# Nanobody design review: a betaproteobacterial peptidylprolyl isomerase

The target is a peptidylprolyl isomerase from Betaproteobacteria, or possibly one domain of it. The binder is a 120-residue nanobody, numbered sequentially rather than by an antibody scheme. All structures and binding outcomes here are computed, not measured.

Target sequence: MKIDDDALVSIDVSMSDAQDNLLEKTDAPLTYLHGHGDIFSRIEEELRGKEAGAQVRVQLEPEEAFGDYDPELITLVAVDDLGEGVAVGMKVDGASVGASEGVHTVTDIAEGMAVLDGNHPLAGSALRFEVTVIEVRAATDEEIEAADAVALPDFVRVVEPISRTLH

Starting nanobody: EVQLVESGGGLVQPGGSLRLSCTTSTSISEFRSMGWYRQAPGKQRELVASIGRRGGTTYADSMKGRFTISRDNARNTVFLEMNNLTTEDTAVYYCNALRKINPFEYVRYWGQGTQVTVSS

The two are predicted to dock like this:
Amino acid sequence: MKIDDDALVSIDVSMSDAQDNLLEKTDAPLTYLHGHGDIFSRIEEELRGKEAGAQVRVQLEPEEAFGDYDPELITLVAVDDLGEGVAVGMKVDGASVGASEGVHTVTDIAEGMAVLDGNHPLAGSALRFEVTVIEVRAATDEEIEAADAVALPDFVRVVEPISRTLH
Amino acid sequence: EVQLVESGGGLVQPGGSLRLSCTTSTSISEFRSMGWYRQAPGKQRELVASIGRRGGTTYADSMKGRFTISRDNARNTVFLEMNNLTTEDTAVYYCNALRKINPFEYVRYWGQGTQVTVSS
């Protein structure tokens, strides 16, 4: 079966930087619903019309992946506004502390101030994907309807930010 | 900015029913899914039910037929109807929501939780 809209497609994926250093790799095949934005659109385009056993390599520029790096997403916040236990690497809901909307990471703490960075860790990076098509089948109407309710596969990153809470 | 507020928990006798509600500060149509997890003392947090943007649902196997998840987009609210409750259903129930950032990254938000206690 050739990949087209509303196909359930199982793929092995590896993601590398522009120097071919491996960043992420599937342990078990990732299954997605084609034509619904479940994977990056450039990868969806390359997979359209392919069959099981196909291999594709594609490089995504930052704007096609995790976005360009934006220095305006760097915000300084007083450590006291973040509450107790603040540490480098902490994930914070930026809107809760007067920064831009979205997840921010504390990247530095010095002299009573914390640096919050709202960029994705891979913002500004070109990324190389190697994709192998494992299986292609038509989705049922029930599967299409339920696609958003199933658990995300392990390859997909899920971030759980902390909102600032007054005590 | 995203806030999830649970309500409807409480004490109920075995065989009883409860309806949990979760109201969001943002449109629920902006989330890939919303759902309910629960955590009993000394146990890991476990999925109870999830409802997707298109209205499809997923339930943990042990909840099928007893629990029903639903949503009301106009009120930005997700419900969990719990029937035929047993003492094993005693737990803190957490609302959660998943927001898509991009195809390979999501943000999960949690509510504060609401206690359900099944006791005679």

The target's site spans a helix at I144–A149, a loop at H36–F40 and a strand at R157–V159. The nanobody's CDR1 and CDR2 meet the helix, while CDR3 reaches the loop and pairs with the strand. Edited residues are always the nanobody's, and each candidate is built from and compared with the best design so far.

## CDR1 and the tip of CDR3

Candidate 1 combines R32→F and N102→W. R32 hydrogen-bonds to the target backbone at A147, D148 and V150, and N102 rests against target F40 and F66. The predicted verdict is strongly detrimental. No reliable bound arrangement emerges. Phenylalanine cannot donate arginine's hydrogen bonds, though the bulky tryptophan may also be responsible.

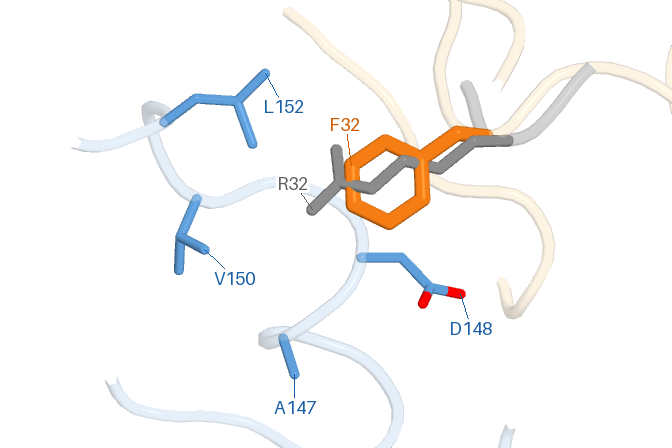
R32→F near target A147, D148, V150 and L152, with the old side chain gray, the new one orange and target residues blue. Here and below, any dashes link polar atoms that lie close in one sampled model; the text counts only contacts that most of the models share.

Candidate 2 pairs T57→A with N102→F. T57 only grazes target A146 and A149, while N102 lies on target F40 and F66. The prediction is an improved binder, and both edits carry forward. A57 remains peripheral, F102 packs against target F66 and H120, and the nanobody's S50 gains packing on target A149. A ring among aromatic neighbors is a plausible explanation, but neither edit is tested alone.

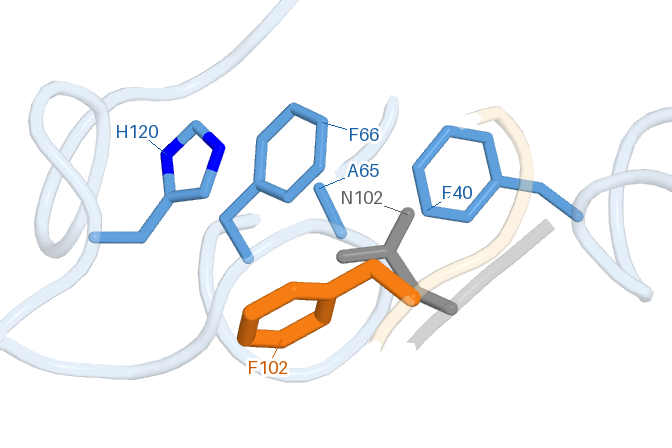
N102→F beside target F40, A65, F66 and H120.

Candidate 3 makes R32→N, S33→N, I101→L and F102→N. R32 holds the end of the target helix, S33 brushes target D148, I101 has no stable contact, and F102 meets target F66 and H120. Relative to the best design so far, the modelled association weakens sharply. N33 bonds to the target's D148 backbone, but N32 loses all of arginine's hydrogen bonds and N102 loses target H120. Both shorter side chains probably lack the reach.

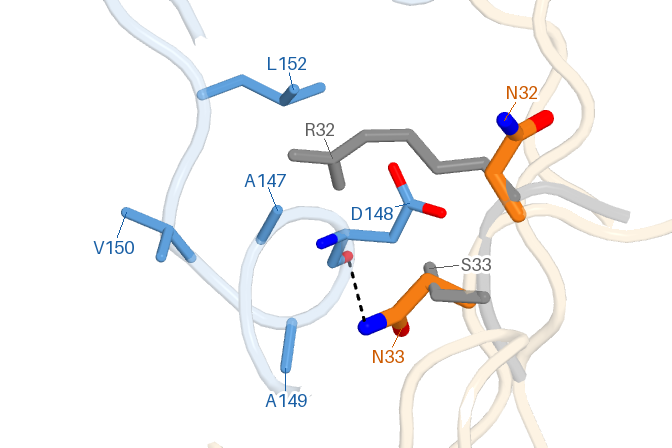
R32→N and S33→N beside target A147–V150 and L152.

Candidate 4 is F104→L. F104 packs against target L30, I39, F40 and F155, and its backbone bonds to target R157. The flag here is a predicted affinity gain, and the edit is kept. L104 gives up target L30, retains the other contacts and adds a backbone hydrogen bond to target D38. The smaller hydrophobe may let the loop settle closer.

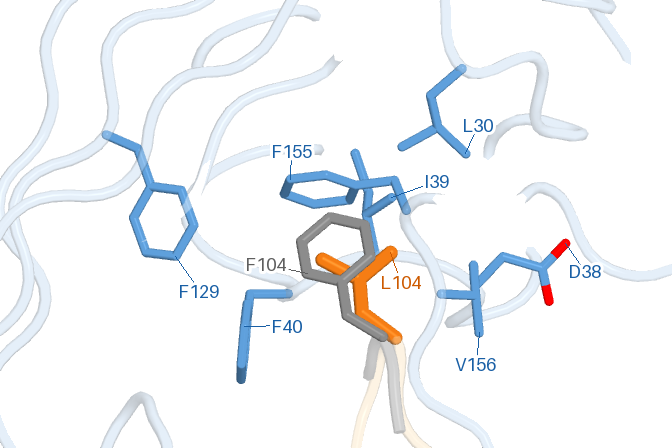
F104→L among target L30, D38, I39, F40, F129, F155 and V156.

Candidate 5 combines R32→L, G56→N, F102→W and L104→W. R32 and G56 hydrogen-bond to the target's helix region, F102 sits on target F66 and H120, and L104 occupies the pocket at target I39, F40 and F155. Taken together, the edits appear to strongly disfavor predicted binding. The complex has no dependable placement. Lost hydrogen bonds at 32 and crowding by the tryptophans are both plausible causes.

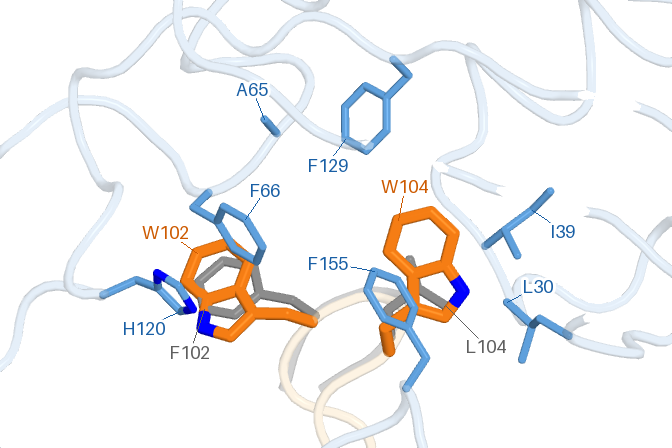
L104→W and F102→W with target L30, I39, A65, F66, H120, F129 and F155.

Candidate 6 makes F102→D and V107→I. F102 contacts target F66 and H120, and V107 contacts target V103 and P161. The computed verdict is very unfavorable. I107 keeps both partners, whereas D102 holds no lasting contact, and the hydrogen bonds from L104 to target D38 and E105 to target H120 disappear. A carboxylate facing an aromatic patch is the likelier problem.

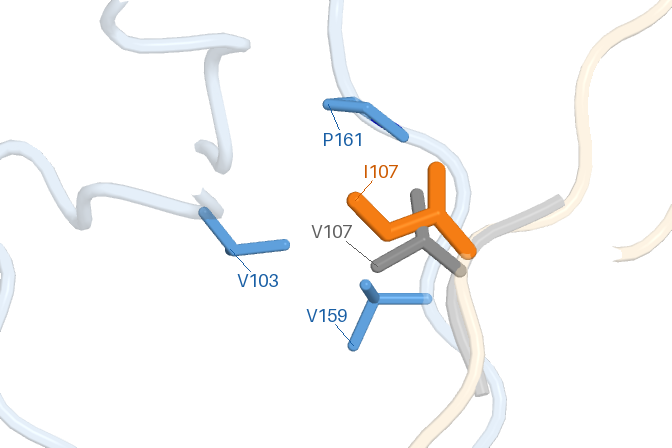
V107→I beside target V103, V159 and P161.

Candidate 7 combines G56→Y, K100→T, L104→Q and Y106→L. G56 and K100 bond to the target backbone at E145 and G37, L104 fills its pocket, and Y106 packs on target L152 and V156 while pairing with the strand. The forecast is a severely impaired binder. No trustworthy complex results. A polar glutamine in a hydrophobic pocket is one of several possible liabilities.

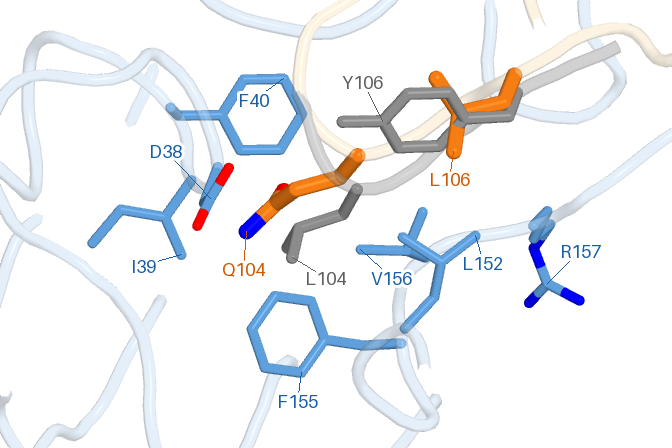
L104→Q and Y106→L with target D38, I39, F40, L152 and F155–R157.

## The helix end and the flanks of CDR3

Candidate 8 is T58→V. T58 packs on target A149 and V150 and hydrogen-bonds to the A149 backbone. Compared with the best design so far, the predicted association is essentially unchanged, and the edit is not adopted. Valine keeps the packing without the hydrogen bond, suggesting that shape matters more here than the hydroxyl.

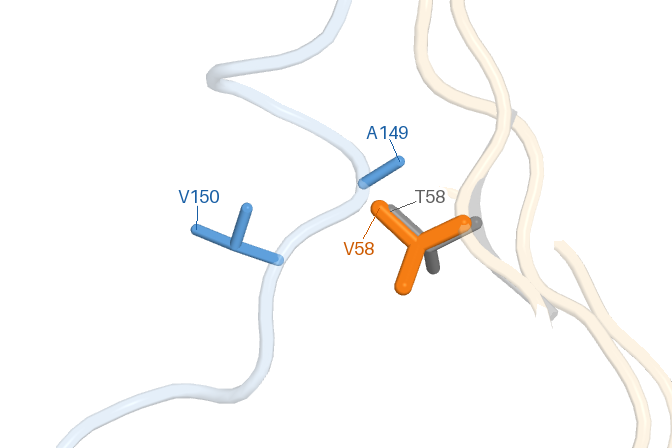
T58→V against target A149 and V150.

Candidate 9 pairs P103→M with Y109→N. P103 lies against target I39 and F40, while Y109 just skims target D93. The pair is flagged for a large predicted affinity loss. The nanobody finds no convincing seat. Proline may hold the CDR3 tip in shape, although the tyrosine's role cannot be separated.

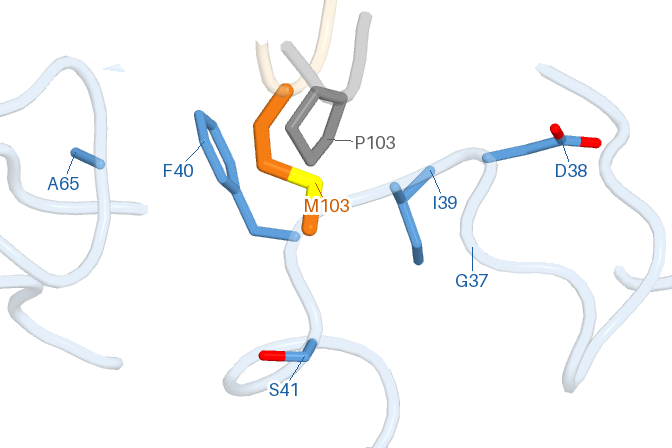
P103→M near target G37–S41 and A65.

Candidate 10 makes R32→K and S33→G. R32 bonds to the target backbone at A147, D148 and V150, and S33 lightly touches target D148 and A149. As a pair, they look highly unfavorable for modelled binding. K32 forms a salt bridge with target D148 but keeps only the A147 backbone bond. G33 bonds to the target's D148 backbone, while S50, R53 and R54 each lose a polar contact. Positive charge alone may not replace arginine's branched set of donors, and glycine may loosen the loop.

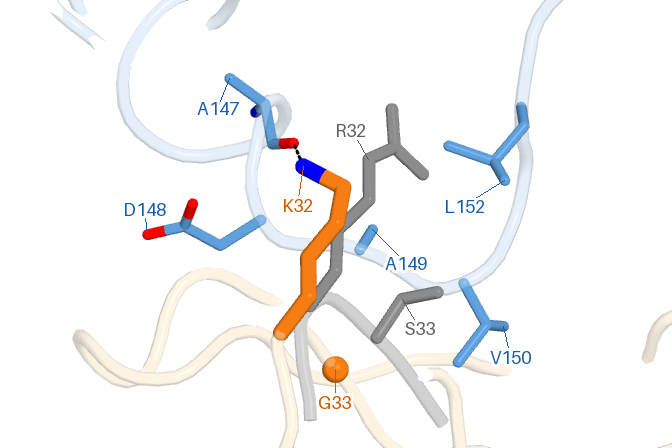
R32→K and S33→G beside target A147–V150 and L152.

Candidate 11 combines E30→I, T58→V, I101→L and V107→A. E30 and I101 have no persistent target contacts, T58 meets target A149 and V150, and V107 meets target V103 and P161. The predicted verdict is beneficial, and all four edits carry forward.

I30 stays off the interface and V58 keeps its packing. L101 now reaches target V103, while A107 touches only target P161. The nanobody's V2 gains a hydrogen bond to target D93 and Y109 packs on target P161, though R108 loses its salt bridge with target E160. Shrinking 107 may make room for L101. T58→V was neutral alone, and none of the others can be credited individually.

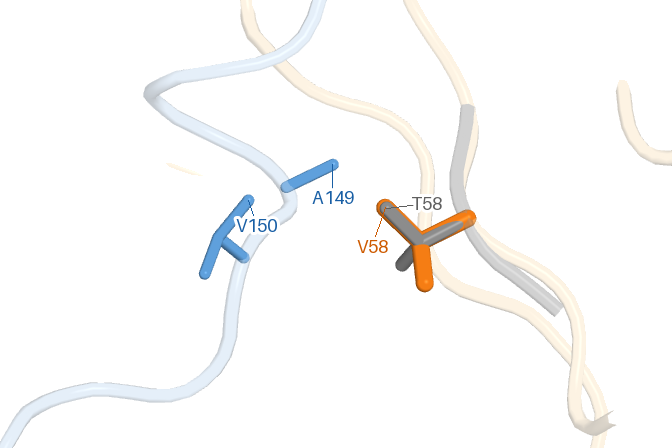
T58→V next to target A149 and V150.

Candidate 12 is L104→T. L104 packs on target I39, F40 and F155, with backbone bonds to target D38 and R157. The model returns a much poorer binder. T104 retains only the F155 and R157 contacts. Threonine is probably too short and polar for a pocket that accepts phenylalanine and prefers leucine.

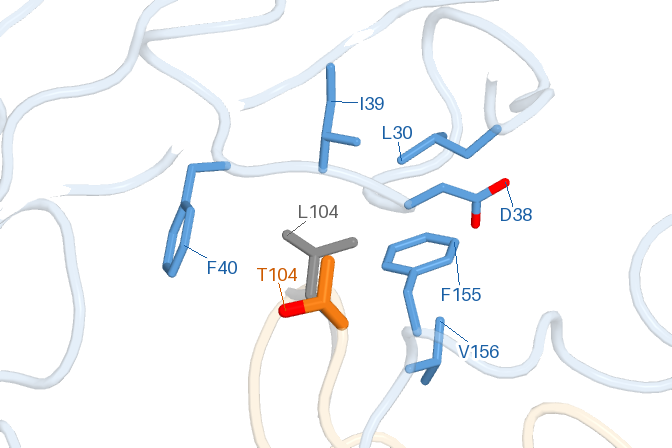
L104→T among target L30, D38, I39, F40, F155 and V156.

Candidate 13 makes S33→I and S50→D. S33 grazes target D148 and A149, while S50 packs on target A149 and bonds to its backbone. Against the best design so far, the computed association is far weaker. I33 packs on both its neighbors, but D50 loses the hydrogen bond and R32 lets go of target V150 and L152. Aspartate cannot donate to a backbone carbonyl, and isoleucine may displace R32.

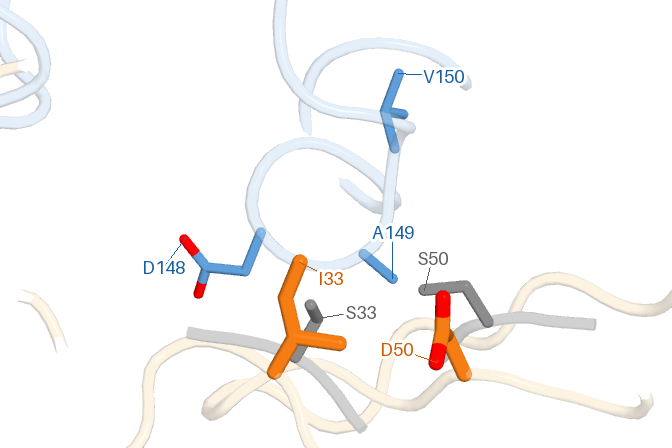
S33→I and S50→D beside target D148, A149 and V150.

## The CDR3 strand and the CDR2 turn

Candidate 14 pairs L101→T with R108→Q. L101 packs on target V103, and R108 lies along target E160 with a backbone bond to target V159. The flag is a predicted affinity loss. Q108 keeps that bond, packs on target V158 and hydrogen-bonds to target E160, but T101 scarcely reaches target V103. The nanobody's E1 and V2 also lose contacts. Reduced hydrophobic packing or the missing positive charge could account for the drop.

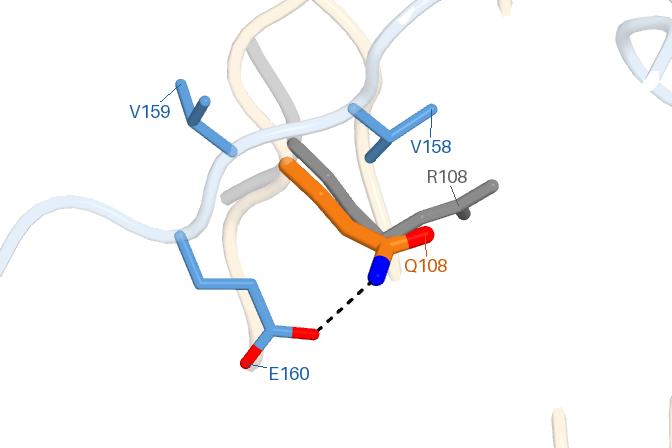
R108→Q beside target V158, V159 and E160.

Candidate 15 makes R99→Y and L101→Y. R99 by now only brushes target E101, and L101 rests on target V103. Together, these seem to weigh heavily against predicted binding. Y99 has no settled partner, Y101 packs on target V103 and V159, and R108 loses its packing on target E160. The contacts do not explain so large a drop.

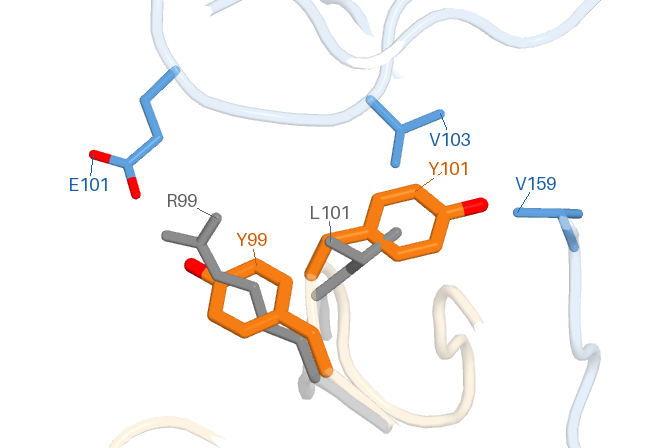
L101→Y and R99→Y near target E101, V103 and V159.

Candidate 16 is G56→R. G56 makes a backbone hydrogen bond with target E145. The computed verdict is markedly detrimental. R56 packs on target E145 and A146, but the backbone bond is gone and R54 loses target H36 and I144. The turn probably needs glycine's flexibility or small size, consistent with the earlier asparagine and tyrosine candidates.

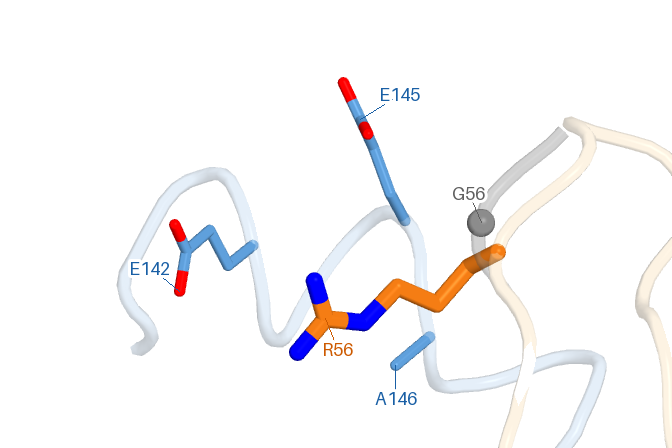
G56→R beside target E142, E145 and A146.

Candidate 17 combines V58→Y, P103→A, E105→L and Y106→F. V58 packs on target A149 and V150, P103 on target I39 and F40, and Y106 on target L152 and V156. E105 hydrogen-bonds to target H120 and forms a salt bridge with target R157. The expected result is a greatly impaired binder. No credible bound structure appears. Leucine cannot make glutamate's polar contacts, but the other edits may contribute.

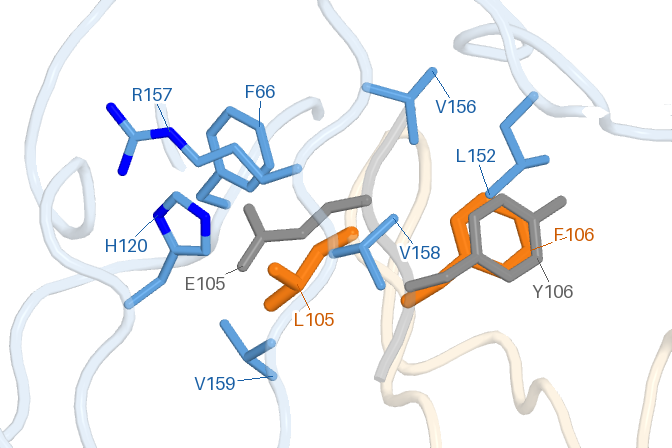
Y106→F and E105→L with target F66, H120, L152 and V156–V159.

## The assembled interface

The best design overall is candidate 11, carrying E30→I, T57→A, T58→V, I101→L, N102→F, F104→L and V107→A. It is predicted to bind far better than the starting nanobody, with a confidently modelled interface.

Final nanobody: EVQLVESGGGLVQPGGSLRLSCTTSTSISIFRSMGWYRQAPGKQRELVASIGRRGGAVYADSMKGRFTISRDNARNTVFLEMNNLTTEDTAVYYCNALRKLFPLEYARYWGQGTQVTVSS

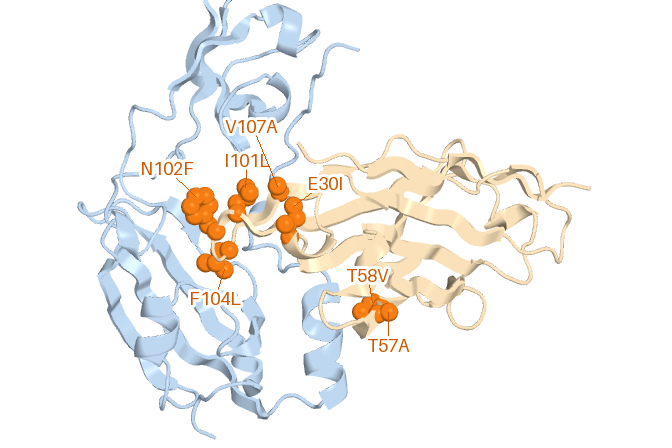
The final complex, with the target pale blue, the nanobody pale orange and side chains that differ from the start as orange spheres.

## What this target wants

At the target helix, the predictions favor the nanobody's R32 donating to backbone carbonyls, a small donor at 50, R54 pairing with target D148, and glycine at 56. Position 58 accepts threonine or valine.

In CDR3, they favor phenylalanine at 102 against target F66 and H120, proline at 103, and leucine at 104 among target I39, F40 and F155. The best design also uses E105 to engage target H120 and R157, pairs the backbones of 104, 106 and 108 with the target strand, and sets L101 on target V103 alongside a small A107.

The clearest things to avoid, by prediction, are a short polar residue at 104 and arginine in place of G56. Replacing R32 or P103, or placing aspartate at 50 or 102, also accompanies large predicted losses, though always together with other edits.